Researcher: The target is an anti-sigma factor antagonist from Tissierellia: MELKVDLRREEETLFVDLQGDLDINSNKELKEKVNSAQGVKKIIINCENLSYVDSTGLGAFISIYKNIKEKGEGLVIRGLKPHIKKIFLITDLDKVFEIEE

The binder starts as this nanobody: QVQLVESGGGLVQPGGSLRLSCAASGFTLSSYMMTWVRQAPGKGPEWIAVILTNGETYRTDSTKGRFTISRDNAKNTLYLQMTSLKPEDTALYYCAKHDLSDNFNVDVYRGPGTQVTVSS

Co-folded model of the target and the binder:
């Protein structure tokens, strides 16, 4: 399933909506779109429609996290489906990211 | 059968260097996301670094760039190059294999670890 990435900005907060598969074919586009945004202090990624994530997809979240952490308030990940949230738990990335319901 | 065996730990003085190894057998190391994790006495596990299937690497900010993950696919071995070691780096260091191919049935396999002790 092809990844759709929708961006919306409110002041210094970038809202990112993901739909589909975040994997080897799509992780680069996500990183480029988000990391190129100027003047952003906080990023909120809505994962309610994220269907699949592989290791390169986790890498995109890490890349975004590291880039925004030095600029301000950081990254919040929202709406992970239960089976995808478990991936963050077993990789210990739940200790790195702020994950909301 | 999957095995991970860490080595290269030991007692080292502050400011010293160590290279940890994680020898993998029973699977092709480059086909999986691999991590280094450490656990100090009385603390929970701390993610240190990751190498992805596409070769990209990331590392925790807490080590201030002193630790570098790498792999040698010909030897099926994962490495952690540690420099400028400090007493707070004292911990059990272990590698972990993550199978994410089926998001509904993910799995992790960890080695027994190698002890690193930084003390004068």

What site does it face?

Modeller: A largely helical surface, including target residues S55 to K69 and H83 to T91, plus the loop around Y52. Numbering is sequential along each chain, not by antibody convention. All structures and outcomes here are computed, and none has been measured.

Researcher: Does binding survive the nanobody substitutions T53V/F104V?

Modeller: No, it is predicted to weaken sharply. T53 in CDR2 hydrogen-bonds to target S55, and F104 in CDR3 rests against target H83. Valine lacks both hydroxyl and ring, but the variant has no reliable pose, and either loss could matter.

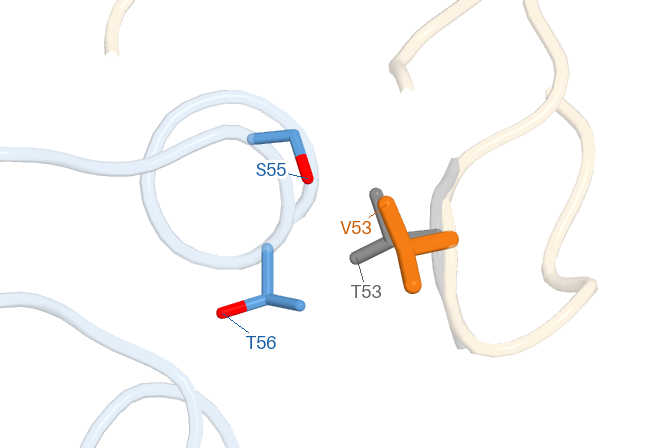
T53V overlaid on the earlier pose near target S55 and T56, with the old side chain gray, the new orange and target residues blue. Each close-up shows one of several predicted models, with close polar atoms joined by dashes; the description keeps to bonds found in a majority of the models.

Researcher: Does Y58E/F104T make a weaker binder?

Modeller: Yes, a weaker one is predicted, with no dependable pose. Y58 in CDR2 lies against target G59, I62 and S63 and hydrogen-bonds to the G59 backbone. Glutamate may suit that uncharged patch poorly, though binder position 104 also loses its ring.

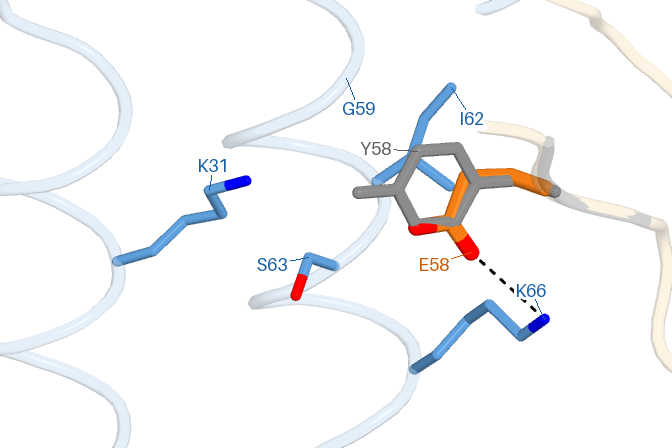
Y58E beside target G59, I62 and S63.

Researcher: Is Y58W/F104Y expected to increase affinity?

Modeller: No, a decrease is expected. Both positions stay aromatic, so tryptophan's bulk against the target helix is a possible cause, but the placement is too uncertain to tell.

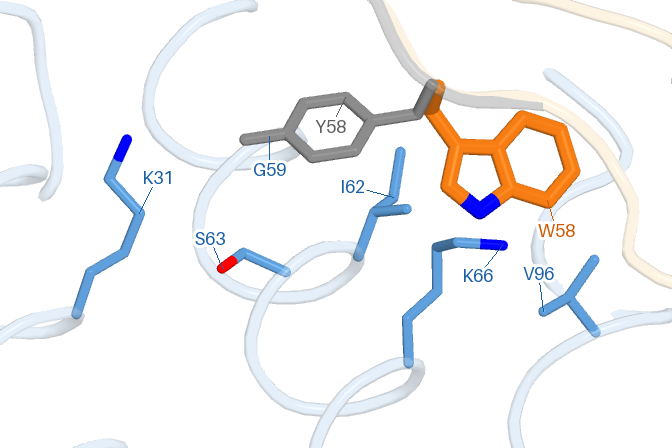
Y58W on the earlier pose, near target G59, I62 and K66.

Researcher: Is Y58T/N103E harmful or helpful to the complex?

Modeller: Harmful, by prediction, and the pose is unresolved. N103 in CDR3 contacts target Y52 and I87 and hydrogen-bonds to the target's V53 backbone. A charge there could be costly, as could losing the ring at binder position 58.

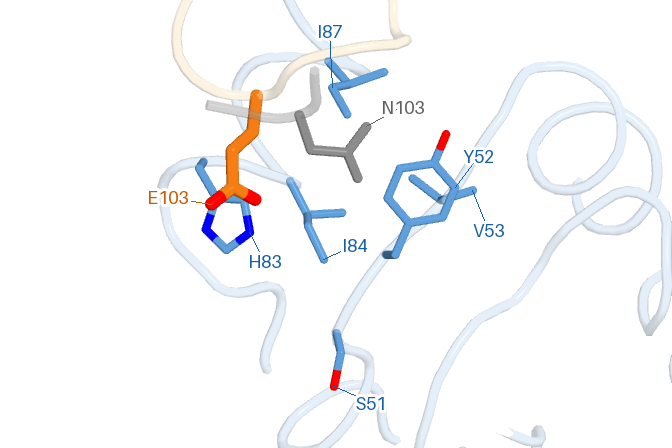
N103E on the earlier pose, near target Y52, V53 and I87.

Researcher: Does H98N/S101D retain, exceed or fall short of the running best's binding?

Modeller: It falls far short in the prediction. In CDR3, H98 meets target T91, while S101 only grazes target Y52. Shortening one or charging the other may hurt, but no trustworthy pose shows which.

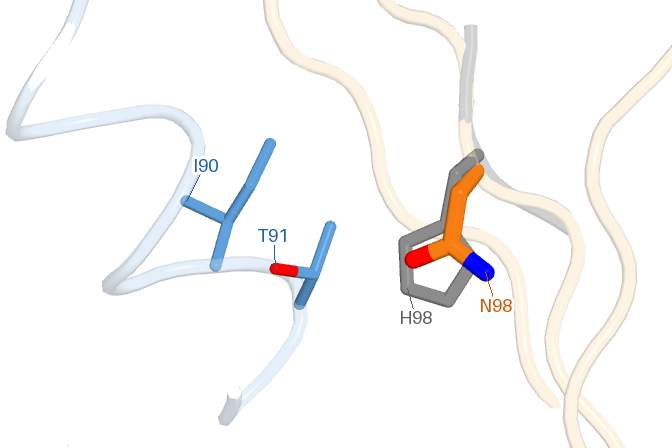
H98N on the earlier pose, near target I90 and T91.

Researcher: Would Y58S/N103L make binding worse or better?

Modeller: Far worse, as modelled, with no settled pose. Serine cannot cover the target helix as tyrosine does, and leucine has no amide to offer the target's V53 backbone. Both may contribute.

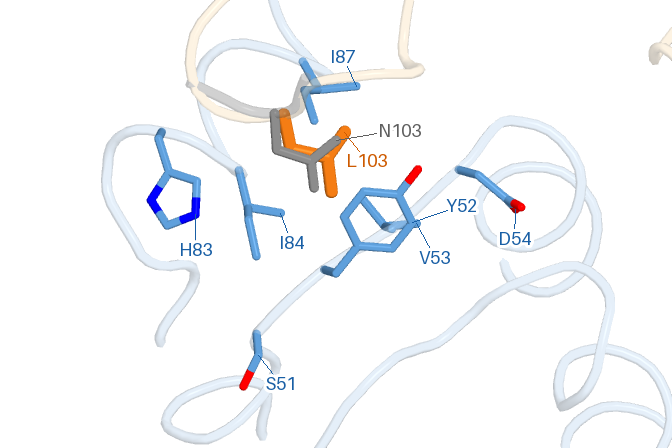
N103L on the earlier pose, near target Y52, V53 and I87.

Researcher: Does binding come through S101A/F104P intact?

Modeller: No, predicted binding drops steeply. The aromatic ring beside target H83 and the hydroxyl near target Y52 both go, and proline may distort CDR3. Without a credible pose, that remains conjecture.

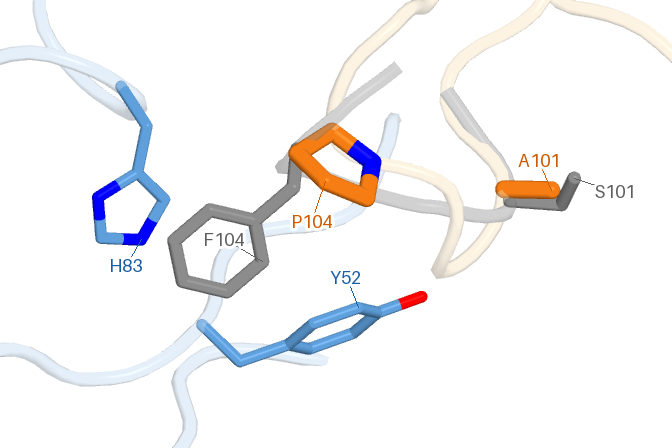
S101A/F104P on the earlier pose, near target Y52 and H83.

Researcher: Is Y58F/F104Y a weaker binder?

Modeller: Stronger, in fact, by prediction, and it becomes the running best. F58 contacts target I62, Y65, K66 and V96, while Y104 adds a hydrogen bond to target H83. Binder R59 and D61 lose their bonds to target K66. Since F104Y also accompanies Y58W, phenylalanine appears to fit position 58 better than tryptophan.

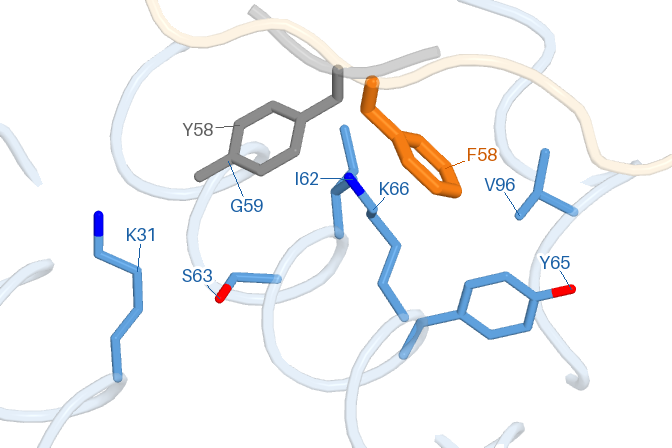
Y58F among target I62, Y65, K66 and V96.

Researcher: Should V106P raise affinity?

Modeller: Yes, an increase is expected, and it is carried forward. This CDR3 position keeps its contacts with target I87 and I90 and adds K86. Proline may supply a compact nonpolar surface while steadying the loop.

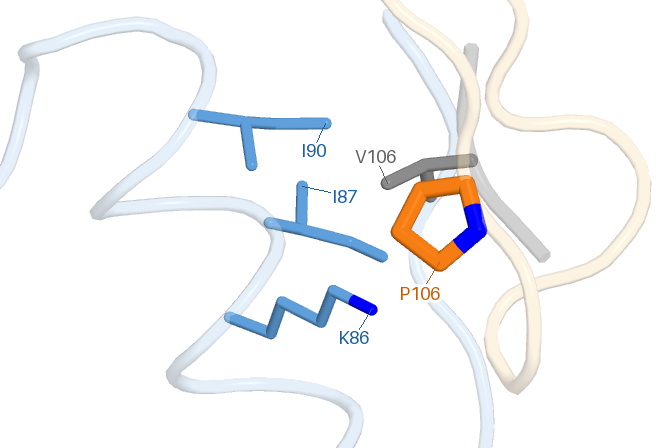
V106P against target K86, I87 and I90.

Researcher: Does Y104W/D107S harm or help the complex?

Modeller: It is predicted to help, and both substitutions stay. W104 still leans on target H83, and S107, like the aspartate, only skims target I90. Elsewhere, binder T53 gains a backbone hydrogen bond to target S55, and binder N54 contacts target T56. The local contacts don't explain the gain.

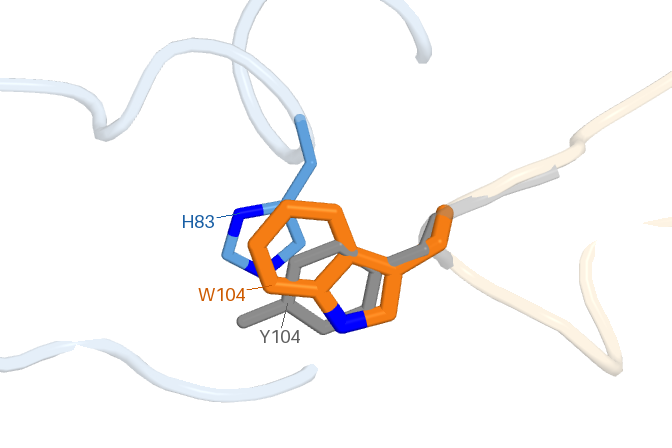
Y104W beside target H83.

Researcher: How does M33L compare with the running best?

Modeller: Its computed binding falls short. M33 in CDR1 reaches target S55, L58 and T91, whereas leucine reaches only S55. Binder N103 and V108 also lose touch with target I84 and I90, respectively. Methionine's longer, flexible chain probably spans this space better.

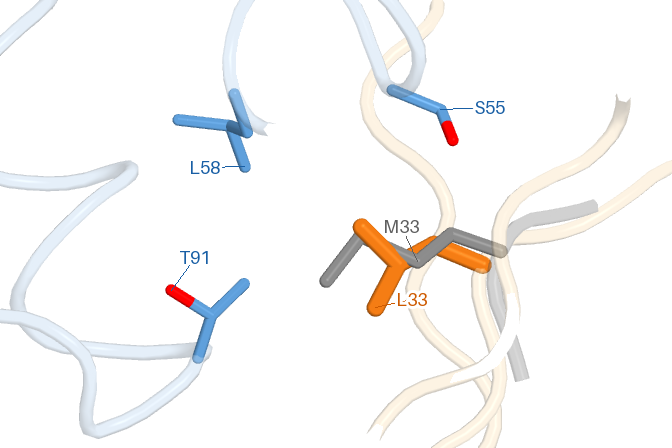
M33L near target S55, L58 and T91.

Researcher: Hypothetically, would L100F/W104Q bind worse or better?

Modeller: Better, as modelled, making it the running best. In CDR3, L100 touches only target I87, while F100 also reaches V53, D54, S55 and L58. Q104 keeps contact with target H83 and adds a hydrogen bond, and binder S101 gains a backbone hydrogen bond to target Y52. Together these seem to outweigh lost contacts with target I84 and I90.

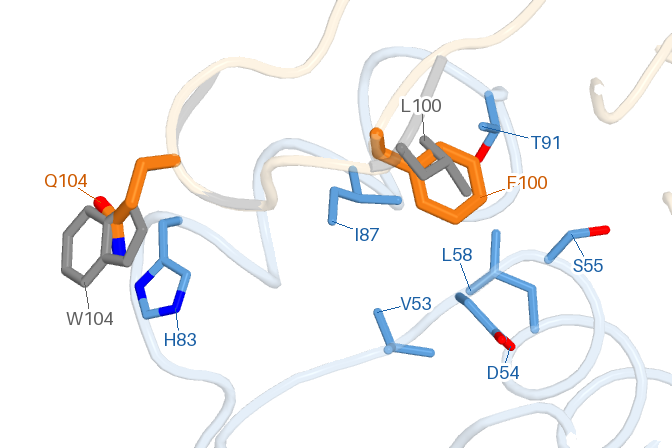
L100F/W104Q among target V53, L58, H83 and I87.

Researcher: Does binding survive F100R?

Modeller: No, it is predicted to weaken greatly, leaving no reliable pose. Phenylalanine sits between target L58 and I87, where arginine would presumably bury a charge, despite target D54 nearby.

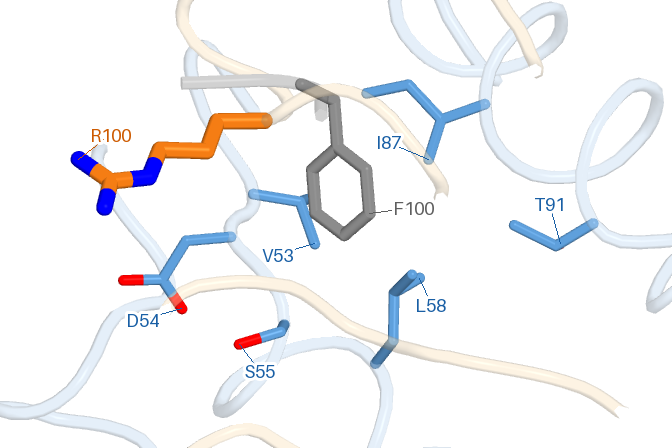
F100R near target D54, L58 and I87.

Researcher: Does N103L/S107T weaken the binder?

Modeller: Yes, severely in the prediction, and its placement is uncertain. S107 hardly engages target I90, so losing N103's hydrogen bond to target V53 is the likelier cause, though neither variant containing N103L isolates it.

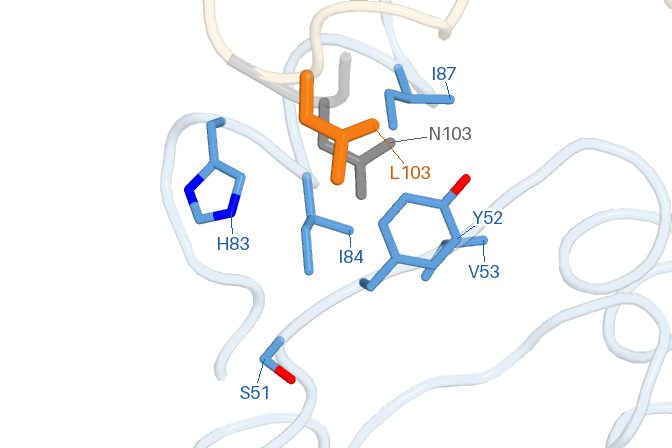
N103L near target Y52, V53 and I87.

Researcher: Is higher affinity expected from E56Q/F100W?

Modeller: No, a large decrease is expected. Glutamine cannot keep the salt bridge from E56 in CDR2 to target K31, and tryptophan may overfill the space by target L58 and I87. No dependable pose separates these explanations.

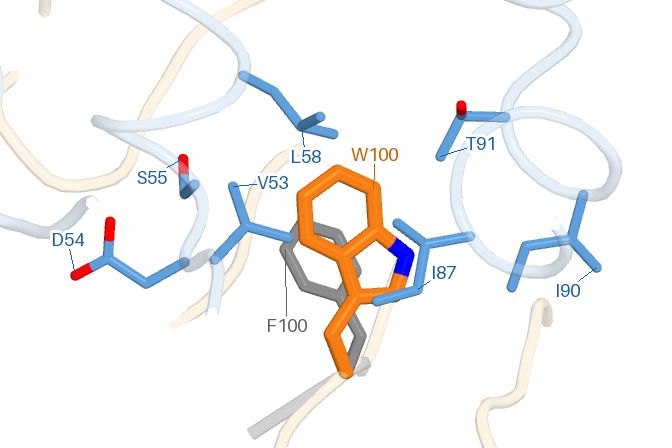
F100W on the earlier pose, near target V53, L58 and I87.

Researcher: Is N103Y harmful or helpful?

Modeller: Very harmful, as computed. Tyrosine keeps contact with target Y52 and I87 and adds H83, but loses the hydrogen bond to V53. Binder T53 and S101 also lose their backbone bonds to target S55 and Y52, although binder F100 gains target T91. The extra bulk seems to disturb several polar contacts.

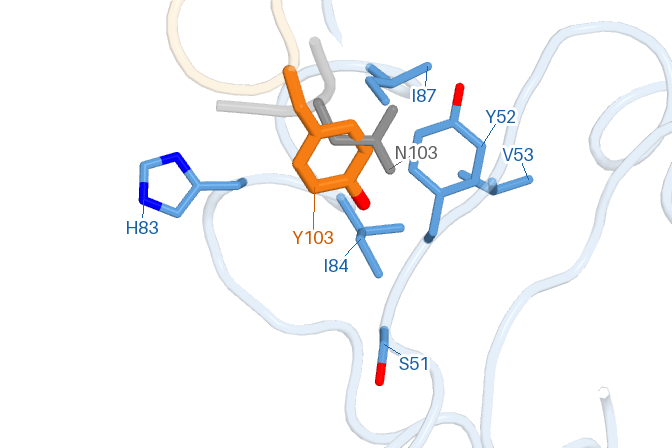
N103Y among target Y52, V53, H83 and I87.

Researcher: Does H98Y/P106Q match, exceed or fall short of the running best?

Modeller: Its predicted binding falls far short. Y98 touches target I90 as well as T91, while Q106 trades target I90 for a hydrogen bond to the H83 backbone. Binder N103 shifts from target I87 to H83, and binder T53 lets go of target S55. The new contacts may come at the expense of overall fit.

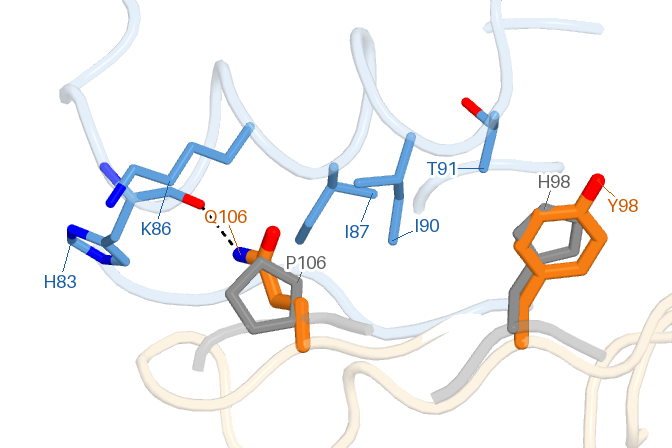
H98Y/P106Q near target H83, I87, I90 and T91.

Researcher: Which design ranks highest overall?

Modeller: The one carrying Y58F/L100F/F104Q/V106P/D107S, predicted to bind far better than the start: QVQLVESGGGLVQPGGSLRLSCAASGFTLSSYMMTWVRQAPGKGPEWIAVILTNGETFRTDSTKGRFTISRDNAKNTLYLQMTSLKPEDTALYYCAKHDFSDNQNPSVYRGPGTQVTVSS

Its interface is confidently modelled. Here F58 lies against target G59, I62 and S63, and binder R59 and D61 again bond to target K66.

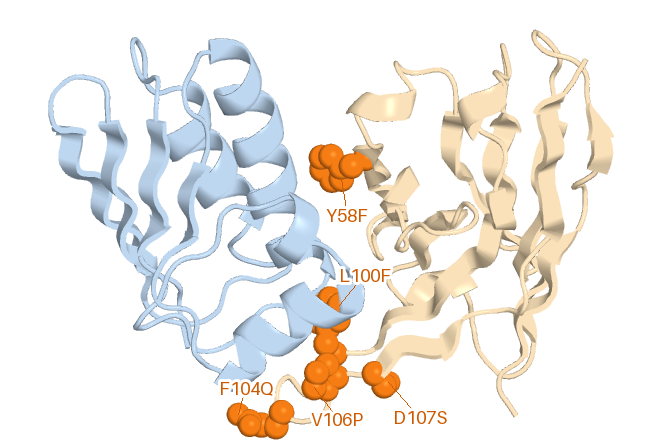
The final complex, with the target pale blue, the binder pale orange and side chains differing from the start as orange spheres.

Researcher: What does this target want from a binder?

Modeller: The predictions favor well-fitted nonpolar side chains: phenylalanine at binder position 100 between target L58 and I87, phenylalanine at 58 against target I62, methionine at 33 reaching target T91, and proline at 106 over target I87 and I90.

Around those, they favor keeping polar partners: binder N103 with the target's V53 backbone, T53 with target S55, and E56 and D61 with target lysines. Binder position 104 is more permissive, with tyrosine, tryptophan and glutamine each facing target H83 in an improved variant.

They disfavor arginine at binder position 100, tyrosine at 103 and leucine at 33. Less certainly, because the substitutions come in pairs, they also argue against tryptophan at 58 or 100, small or acidic residues at 58, and replacing H98.